A binder at this site has to combine charge pairing with close nonpolar fit. The surface consists of two loops and the adjoining helices of an HPt domain-containing protein from Actinomycetes, where acidic side chains lie among an arginine, prolines, hydrophobic residues and exposed backbone. Polar groups here must give up water to pair with a binder.

Target sequence: MTEQPVHDAVAALWERFRPLVSSRIETLERFAEGDPRLGAGEAARAAHNLAGALGSYGRHDGSRTARRIEQALRADTPLPEAWLRNEVARLRAEVQ

Starting binder, a nanobody (VHH): EVQLVESGGGLVQAGGSLRLSCVASGITISDRTMAWYRQPPGNERDWVATISERRIFIADSVKGRFTVSRDNAKNTLYLQMNSLEPEDTATYYCWDRRNRIWGQGTLVTVSS

A model of the two together, with the target as the first chain:
């Protein structure tokens, strides 16, 4: 049996899911830029999945940012584009 | 209260041009994503054009014929429609993504 530190297992899991995380962040980036083929529901699902996945991999800042984005996308209140672009940029930085 | 009011629709012969206007009140349109959609008779609403703070998107079916712009001083969104075809016949709606608000629509009829 090979004993590996817990952080090595999490790091391996992270590398396996990194492309999916990046793809979901790209979905949010395209929505923030006004891409007409992406609805708010589709964007909210991407943010939801990011919040869960990032939390599971110990990326708690990114998880919190993704949750803020999801909440804003699902709310009945207006969604300022500049705020959304800034939050998505923060999310991208926090998952690096 | 936020309102979007479209105007400029009417009857036009194929090959003609129209400019649609969408006057906004209760909001400032300069820093947000706005769009034009159209609903042909008996069909679902189709996307036509989008203008965001930094980008413009045009549907393939009207690319080269339609352009979207806004006049911030007049708080008005425009759709310039050139080389109109009978298939462009529809009720045209403007839409504010930030508030999820639609206008009441303006009818465009293109005769052959």
């Amino acid at each position: 049996m090979t004993e590996q530190p817990v952080h090595d297992a999490v790091a391996a899991l992270w590398e396996r899911f990194r492309p999916l995380v990046s793809s979901r962040i790209e979905t949010l980036e395209r929505f923030a830029e006004g891409d007409p083929r992406l609805g708010a529901g589709e964007a909210a699902r991407a943010a939801h999945n990011l919040a869960g996945a990032l939390g599971s991999y110990g990326r708690h800042d990114g998880s919190r940012t993704a949750r803020r984005i999801e909440q804003a996308l699902r709310a009945d209140t207006p969604l300022p584009e500049a705020w959304l672009r800034n939050e998505v940029a923060r999310l991208r930085a926090e998952v690096q | 209260e936020v309102q979007l009011v479209e105007s400029g629709g009417g009857l036009v012969q194929a090959g003609g041009s129209l400019r649609l206007s969408c006057v906004a009140s209760g909001i400032t349109i300069s820093d947000r994503t706005m769009a034009w959609y159209r609903q042909p008779p008996g069909n679902e609403r189709d996307w036509v054009a989008t203008i965001s703070e930094r980008r413009i998107f045009i549907a393939d079916s009207v690319k080269g014929r339609f352009t979207v712009s806004r006049d911030n001083a007049k708080n008005t969104l425009y759709l310039q429609m050139n080389s109109l075809e009978p298939e462009d016949t529809a009720t045209y709606y403007c839409w504010d993504r930030r508030n999820r608000i639609w206008g009441q629509g303006t009818l465009v009829t293109v005769s052959s």

Numbering runs sequentially along each chain, not by an antibody scheme. All structures and effects are computed, coming from comparisons of predicted interfaces rather than from measurements.

In the starting model, the binder's CDR2 and framework W47 face the target's E33 to P36 stretch, with CDR2 also reaching target R85. CDR1 meets target E81, while CDR3 touches target F31 and runs along target A75 to E81. Each variant is made from the current lead, the best design up to that point.

## Variant 1: R32L and N99Y

Combining R32L in CDR1 with N99Y in CDR3 yields a binder predicted to grip the target more firmly than the starting design. Position 32 only grazes target E81 with either side chain. N99 hardly reaches target P78, whereas Y99 packs against it, as aromatic rings often do with proline. Binder R97 also gains packing on target L79, while R98 loses it on target P80. The tyrosine is a plausible contributor, though neither replacement is tested alone. Both are carried forward in the current lead.

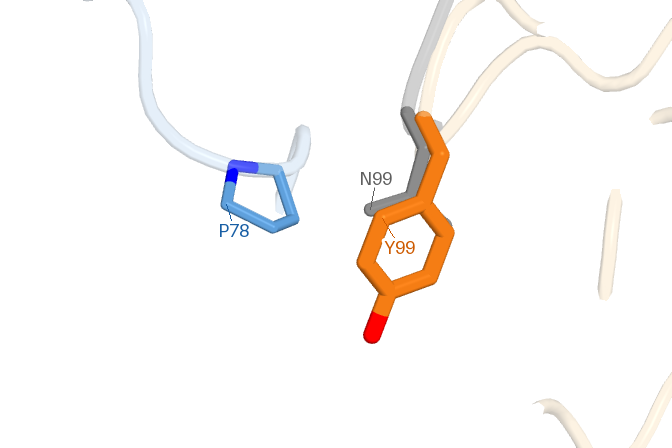
N99Y beside target P78, with the old side chain in gray, the new one in orange and target residues in blue. Only one of the repeated predictions is pictured each time, with dashes for its possible hydrogen bonds; a bond that most other predictions lack is treated as absent in the text.

## Variant 2: T33A

T33A, in CDR1, appears strongly detrimental to predicted binding. T33 hydrogen-bonds to target E81 through both its side chain and its backbone, while alanine makes only marginal contact. A hydroxyl is a good partner for a carboxylate, and its removal probably leaves E81 poorly satisfied. The lead keeps T33.

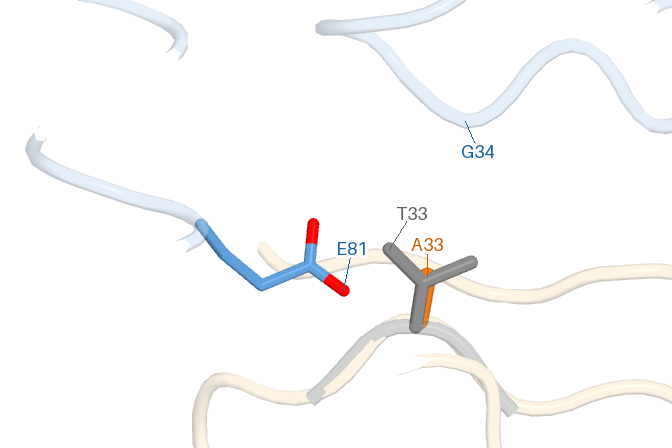
T33A with target G34 and E81.

## Variant 3: S52R

Predicted binding under S52R, in CDR2, is severely impaired. S52 hydrogen-bonds to the backbone of target E33, but with arginine the binder has no reliable placement. Although a positive charge might seem suited to a nearby glutamate, there may be room here only for a short side chain. S52 stays.

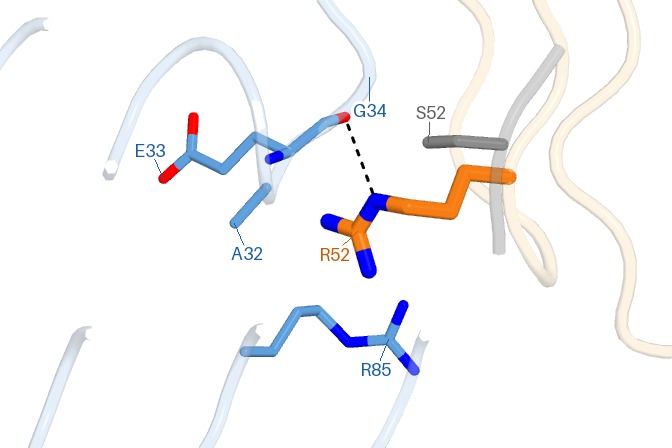
S52R with target A32, E33, G34 and R85.

## Variant 4: T33G

The CDR1 replacement T33G is classed as sharply reducing predicted affinity. The model can no longer settle on a bound arrangement. Like alanine, glycine lacks the hydroxyl that engages target E81, and it may also loosen the loop. The lead is unchanged.

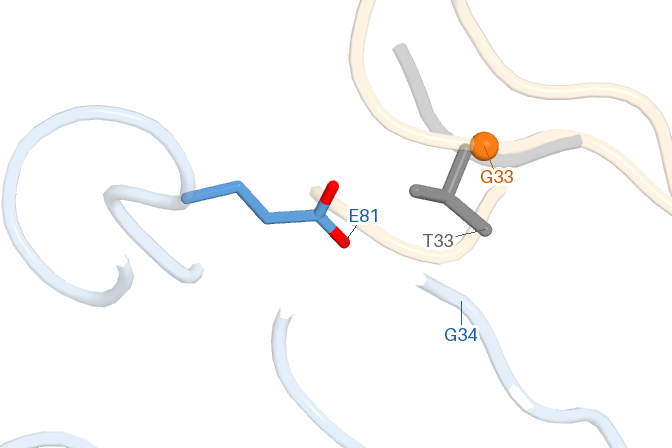
T33G with target G34 and E81.

## Variant 5: R55M

When R55M is introduced in CDR2, the modelled complex is about as tight as the current lead's. R55 forms a salt bridge with target E33 in the starting model but only brushes it in the lead, and methionine does the same. The charge at this position seems to add little. The replacement is not adopted.

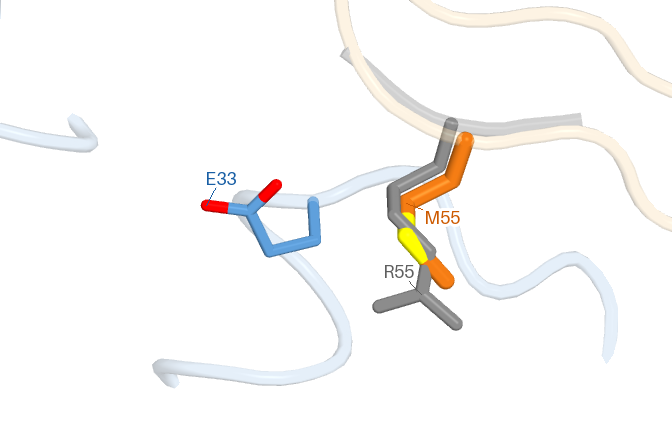
R55M beside target E33.

## Variant 6: L32R and R100E

L32R in CDR1 together with R100E in CDR3 yields a binder expected to hold the target less firmly. The restored arginine at 32 skims target E81, as leucine does. R100 lies loosely against target L73, A75, D76, T77 and L79, whereas E100 keeps no consistent contact, and binder R97 loses its packing on target L79. A carboxylate is a poor match for backbone carbonyls and an aspartate, but the reversion at 32 may share the cost. Neither is kept.

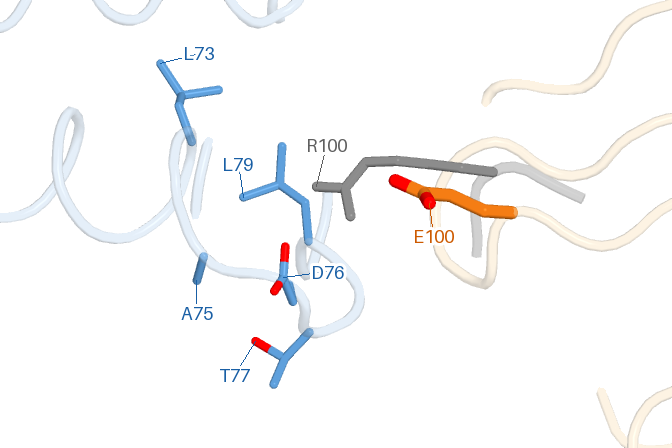
R100E with target L73, A75, D76, T77 and L79.

## Variant 7: R55N

R55N, in CDR2, appears inconsequential for predicted binding. Asparagine hydrogen-bonds to both the backbone and side chain of target E33, which R55 scarcely touches. These bonds bring no clear gain, perhaps because they merely substitute for bonds to water. The lead retains R55.

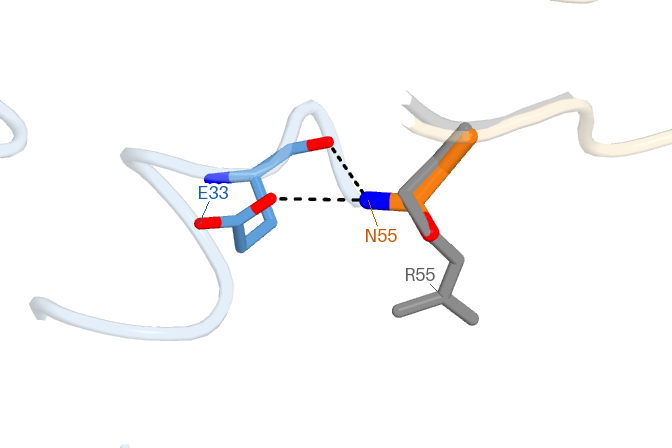
R55N beside target E33.

## Variant 8: R97Y and Y99F

With R97Y and Y99F, both in CDR3, predicted binding is greatly impaired. In the lead, R97 hydrogen-bonds to the backbone of target F31, packs against target F31 and L79, and forms a salt bridge with target E81, while Y99 rests on target P78. The variant has no dependable docked position. Phenylalanine preserves the ring at 99, so losing the arginine is the likelier cause, though the pair cannot establish that. Both are dropped.

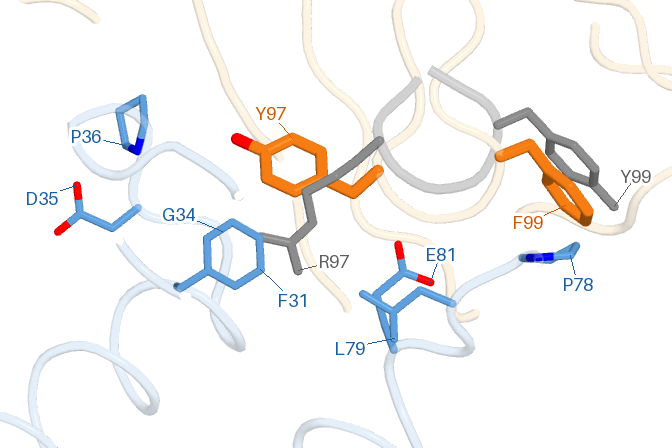
R97Y and Y99F with target F31, P36, P78, L79 and E81 among the residues drawn.

## Variant 9: R97Y and R98S

Pairing R97Y with R98S in CDR3 falls in the class of large losses in predicted affinity. Besides R97's contacts, the lead has R98 packing on target P78 and making a backbone-to-backbone hydrogen bond with target L79. Again the complex cannot be modelled with confidence. R97Y is common to this variant and the last, which adds to the suspicion against it without clearing R98S. The lead stands.

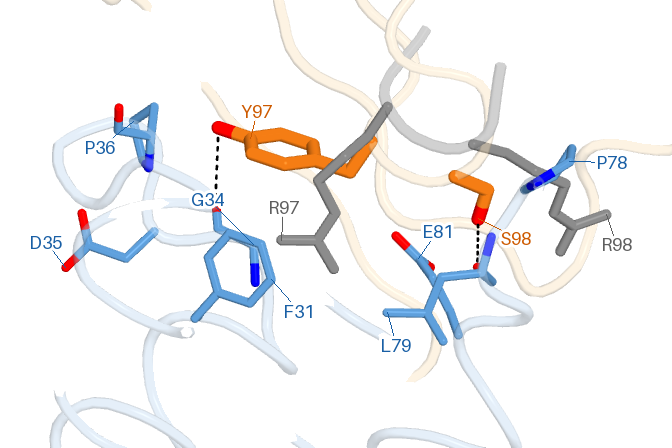
R97Y and R98S with target F31, P36, P78, L79 and E81 among the residues drawn.

## Variant 10: S52Y and F57L

When S52Y and F57L enter CDR2, the predicted complex is much weaker. The lead's S52 bonds to the backbone of target E33, and F57 lies across target G34, D35 and P36. The variant finds no convincing fit. Tyrosine may crowd position 52, as suggested for arginine, and leucine lacks a flat face to cover the loop, but their effects cannot be separated. Neither is retained.

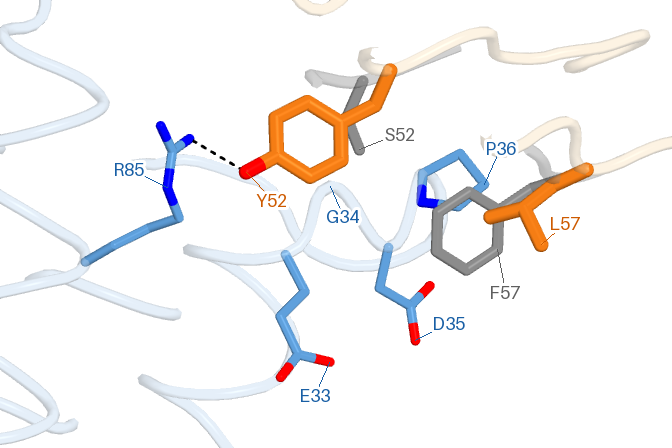
S52Y and F57L with target E33, G34, D35, P36 and R85.

## Variant 11: E53P and R98D

E53P in CDR2 with R98D in CDR3 yields a binder predicted to grip far less firmly. E53's salt bridge to target R85 gives way to proline packing on target E81. D98 preserves the backbone bond to target L79, shifts its packing from target P78 to P80 and E81, and hydrogen-bonds to the E81 backbone. It also puts a negative charge close to that glutamate, and binder R97 loses its packing on target L79. Either the repulsion or the missing salt bridge could be responsible. The pair is set aside.

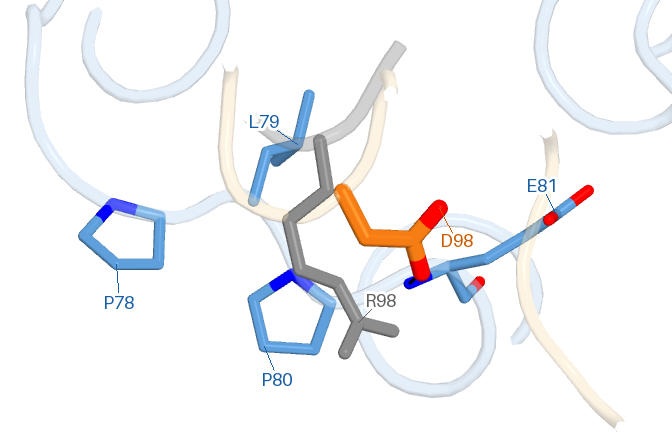
R98D with target P78, L79, P80 and E81.

## Variant 12: Y99I and R100K

The CDR3 pair Y99I and R100K appears detrimental to computed binding. Isoleucine still packs on target P78, but lysine does not maintain R100's light touch on the target's A75 to T77 segment and neighboring leucines. Positive charge at 100 may not be enough, or isoleucine may cover the proline less well than a ring. The lead keeps Y99 and R100.

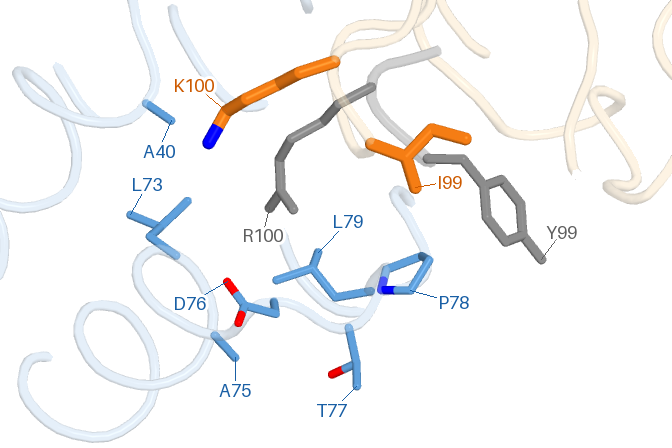
Y99I and R100K with target L73 and A75 to L79 among the residues drawn.

## Variant 13: R97K

Under R97K, in CDR3, modelled binding is heavily impaired. Lysine keeps the hydrogen bond to the backbone of target F31 and the packing on target F31 and L79, but loses the salt bridge to target E81. This single replacement suggests that arginine's broad guanidinium group is needed to engage F31 and E81 at once, which also fits the results with tyrosine. R97 stays.

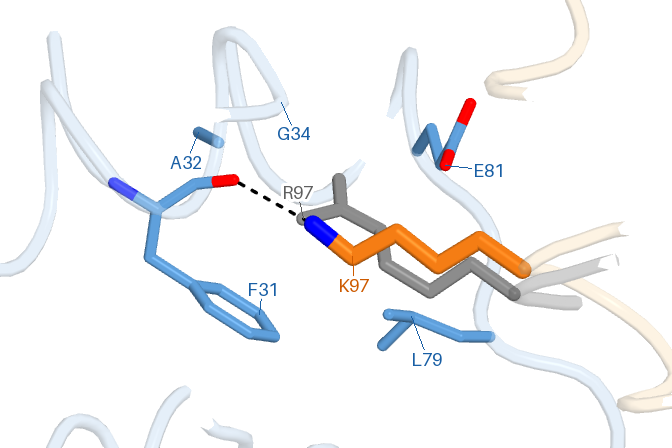
R97K with target F31, A32, G34, L79 and E81.

## Variant 14: E53P

E53P alone, in CDR2, ranks as enhancing predicted affinity. Proline packs against target R85 in place of the glutamate's salt bridge. An exposed ion pair can be worth little once water is displaced, and proline may also stiffen the loop. The result points to R98D, alone or in combination, as the difficulty in variant 11. E53P joins the current lead.

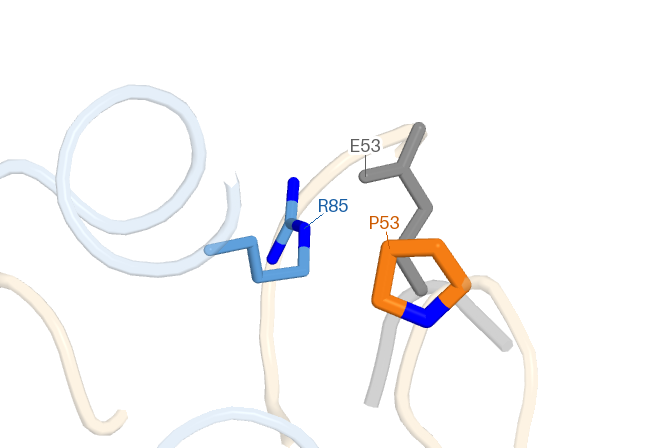
E53P beside target R85.

## Variant 15: R98A

When R98A is introduced in CDR3, the predicted complex is much tighter. R98 packs on target P78 and bonds to the backbone of target L79 through both side chain and main chain. Alanine keeps the main-chain bond and packs on target L79 and E81.

Elsewhere, binder L32 now packs on target E81 and R100 hydrogen-bonds to the backbone of target D76 and T77, although R97 gives up its packing on target L79. A small, uncharged side chain probably lets CDR3 seat more closely, without the repulsion that aspartate brings. R98A is carried forward.

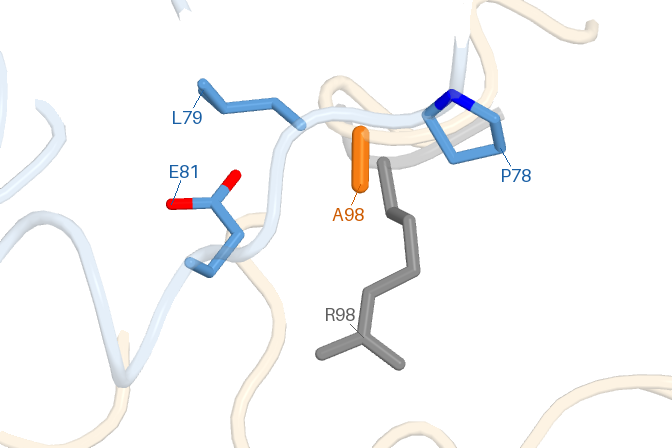
R98A with target P78, L79 and E81.

## Variant 16: F57Y

F57Y, in CDR2, yields a binder expected to hold about as firmly as the current lead. Tyrosine preserves the packing across target G34, D35 and P36 and adds a hydrogen bond to the backbone of target E33. The shared ring seems to do the useful work. F57 is retained.

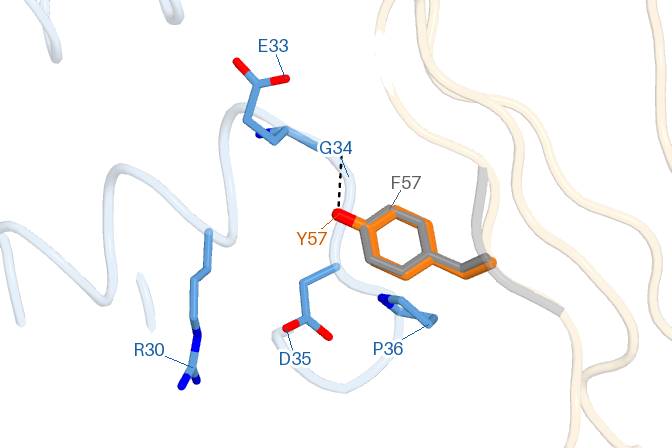
F57Y with target R30, E33, G34, D35 and P36.

## Variant 17: L32N

L32N, in CDR1, appears to matter little for predicted binding. Leucine's packing on target E81 dwindles to a glancing contact, and binder A98 no longer packs on target L79. The contacts do not explain why these losses cost so little. The lead keeps L32.

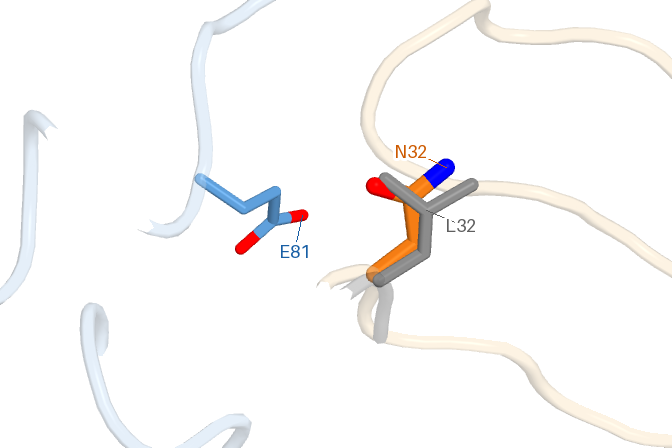
L32N beside target E81.

## Variant 18: T33Q and R100K

Predicted binding under T33Q in CDR1 and R100K in CDR3 is impaired. Glutamine trades threonine's hydrogen bond to target E81 for packing on it and bonds to the backbone of target A32 and G34. Lysine loses R100's bonds to the backbone of target D76 and T77 and only just reaches target A75. Binder L32 also stops packing on target E81. Both replacements remove established bonds, so either could account for the decline, and neither is adopted.

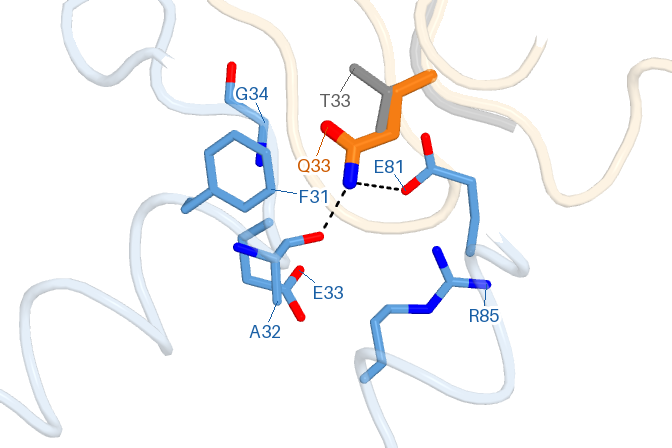
T33Q with target F31, A32, E33, G34, E81 and R85.

## The resulting design and what the site favors

The best design overall is variant 15, carrying R32L, E53P, R98A and N99Y. Its interface is modelled with confidence, and it is predicted to bind far better than the starting nanobody.

Final sequence: EVQLVESGGGLVQAGGSLRLSCVASGITISDLTMAWYRQPPGNERDWVATISPRRIFIADSVKGRFTVSRDNAKNTLYLQMNSLEPEDTATYYCWDRAYRIWGQGTLVTVSS

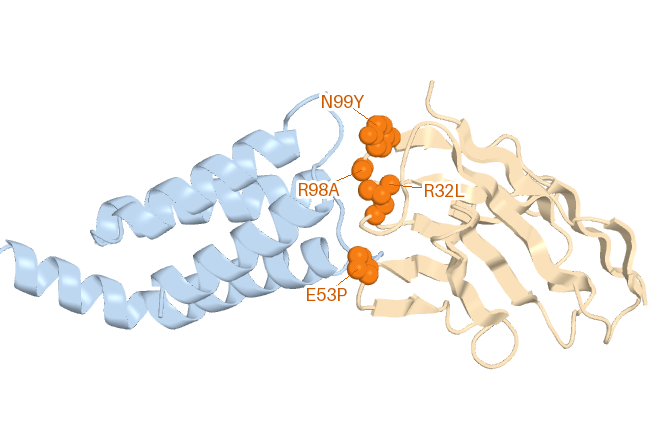
The whole final complex, with the target in pale blue, the binder in pale orange and side chains that differ from the start as orange spheres.

The predictions favor a binder built around target E81, with T33 offering a hydroxyl and R97 forming a salt bridge while also engaging target F31. They favor a small serine at 52 against the backbone of target E33, proline at 53 against target R85, and alanine at 98 alongside target L79.

On less direct evidence, they favor aromatic rings at 57 and 99 over target P36 and P78, and arginine at 100 to bond with the target's loop backbone. Binder W47 on target P36 and the salt bridge from R54 to target E33 are also in the final interface but are untested. Positions 32 and 55 tolerate some variety, and added hydrogen bonds at 55 or 57 bring no clear benefit.

The predictions argue against removing the hydroxyl at 33, adding bulk at 52 or exchanging R97 even for lysine. Acidic side chains at 98 and 100 also look best avoided, though each is seen only alongside another replacement.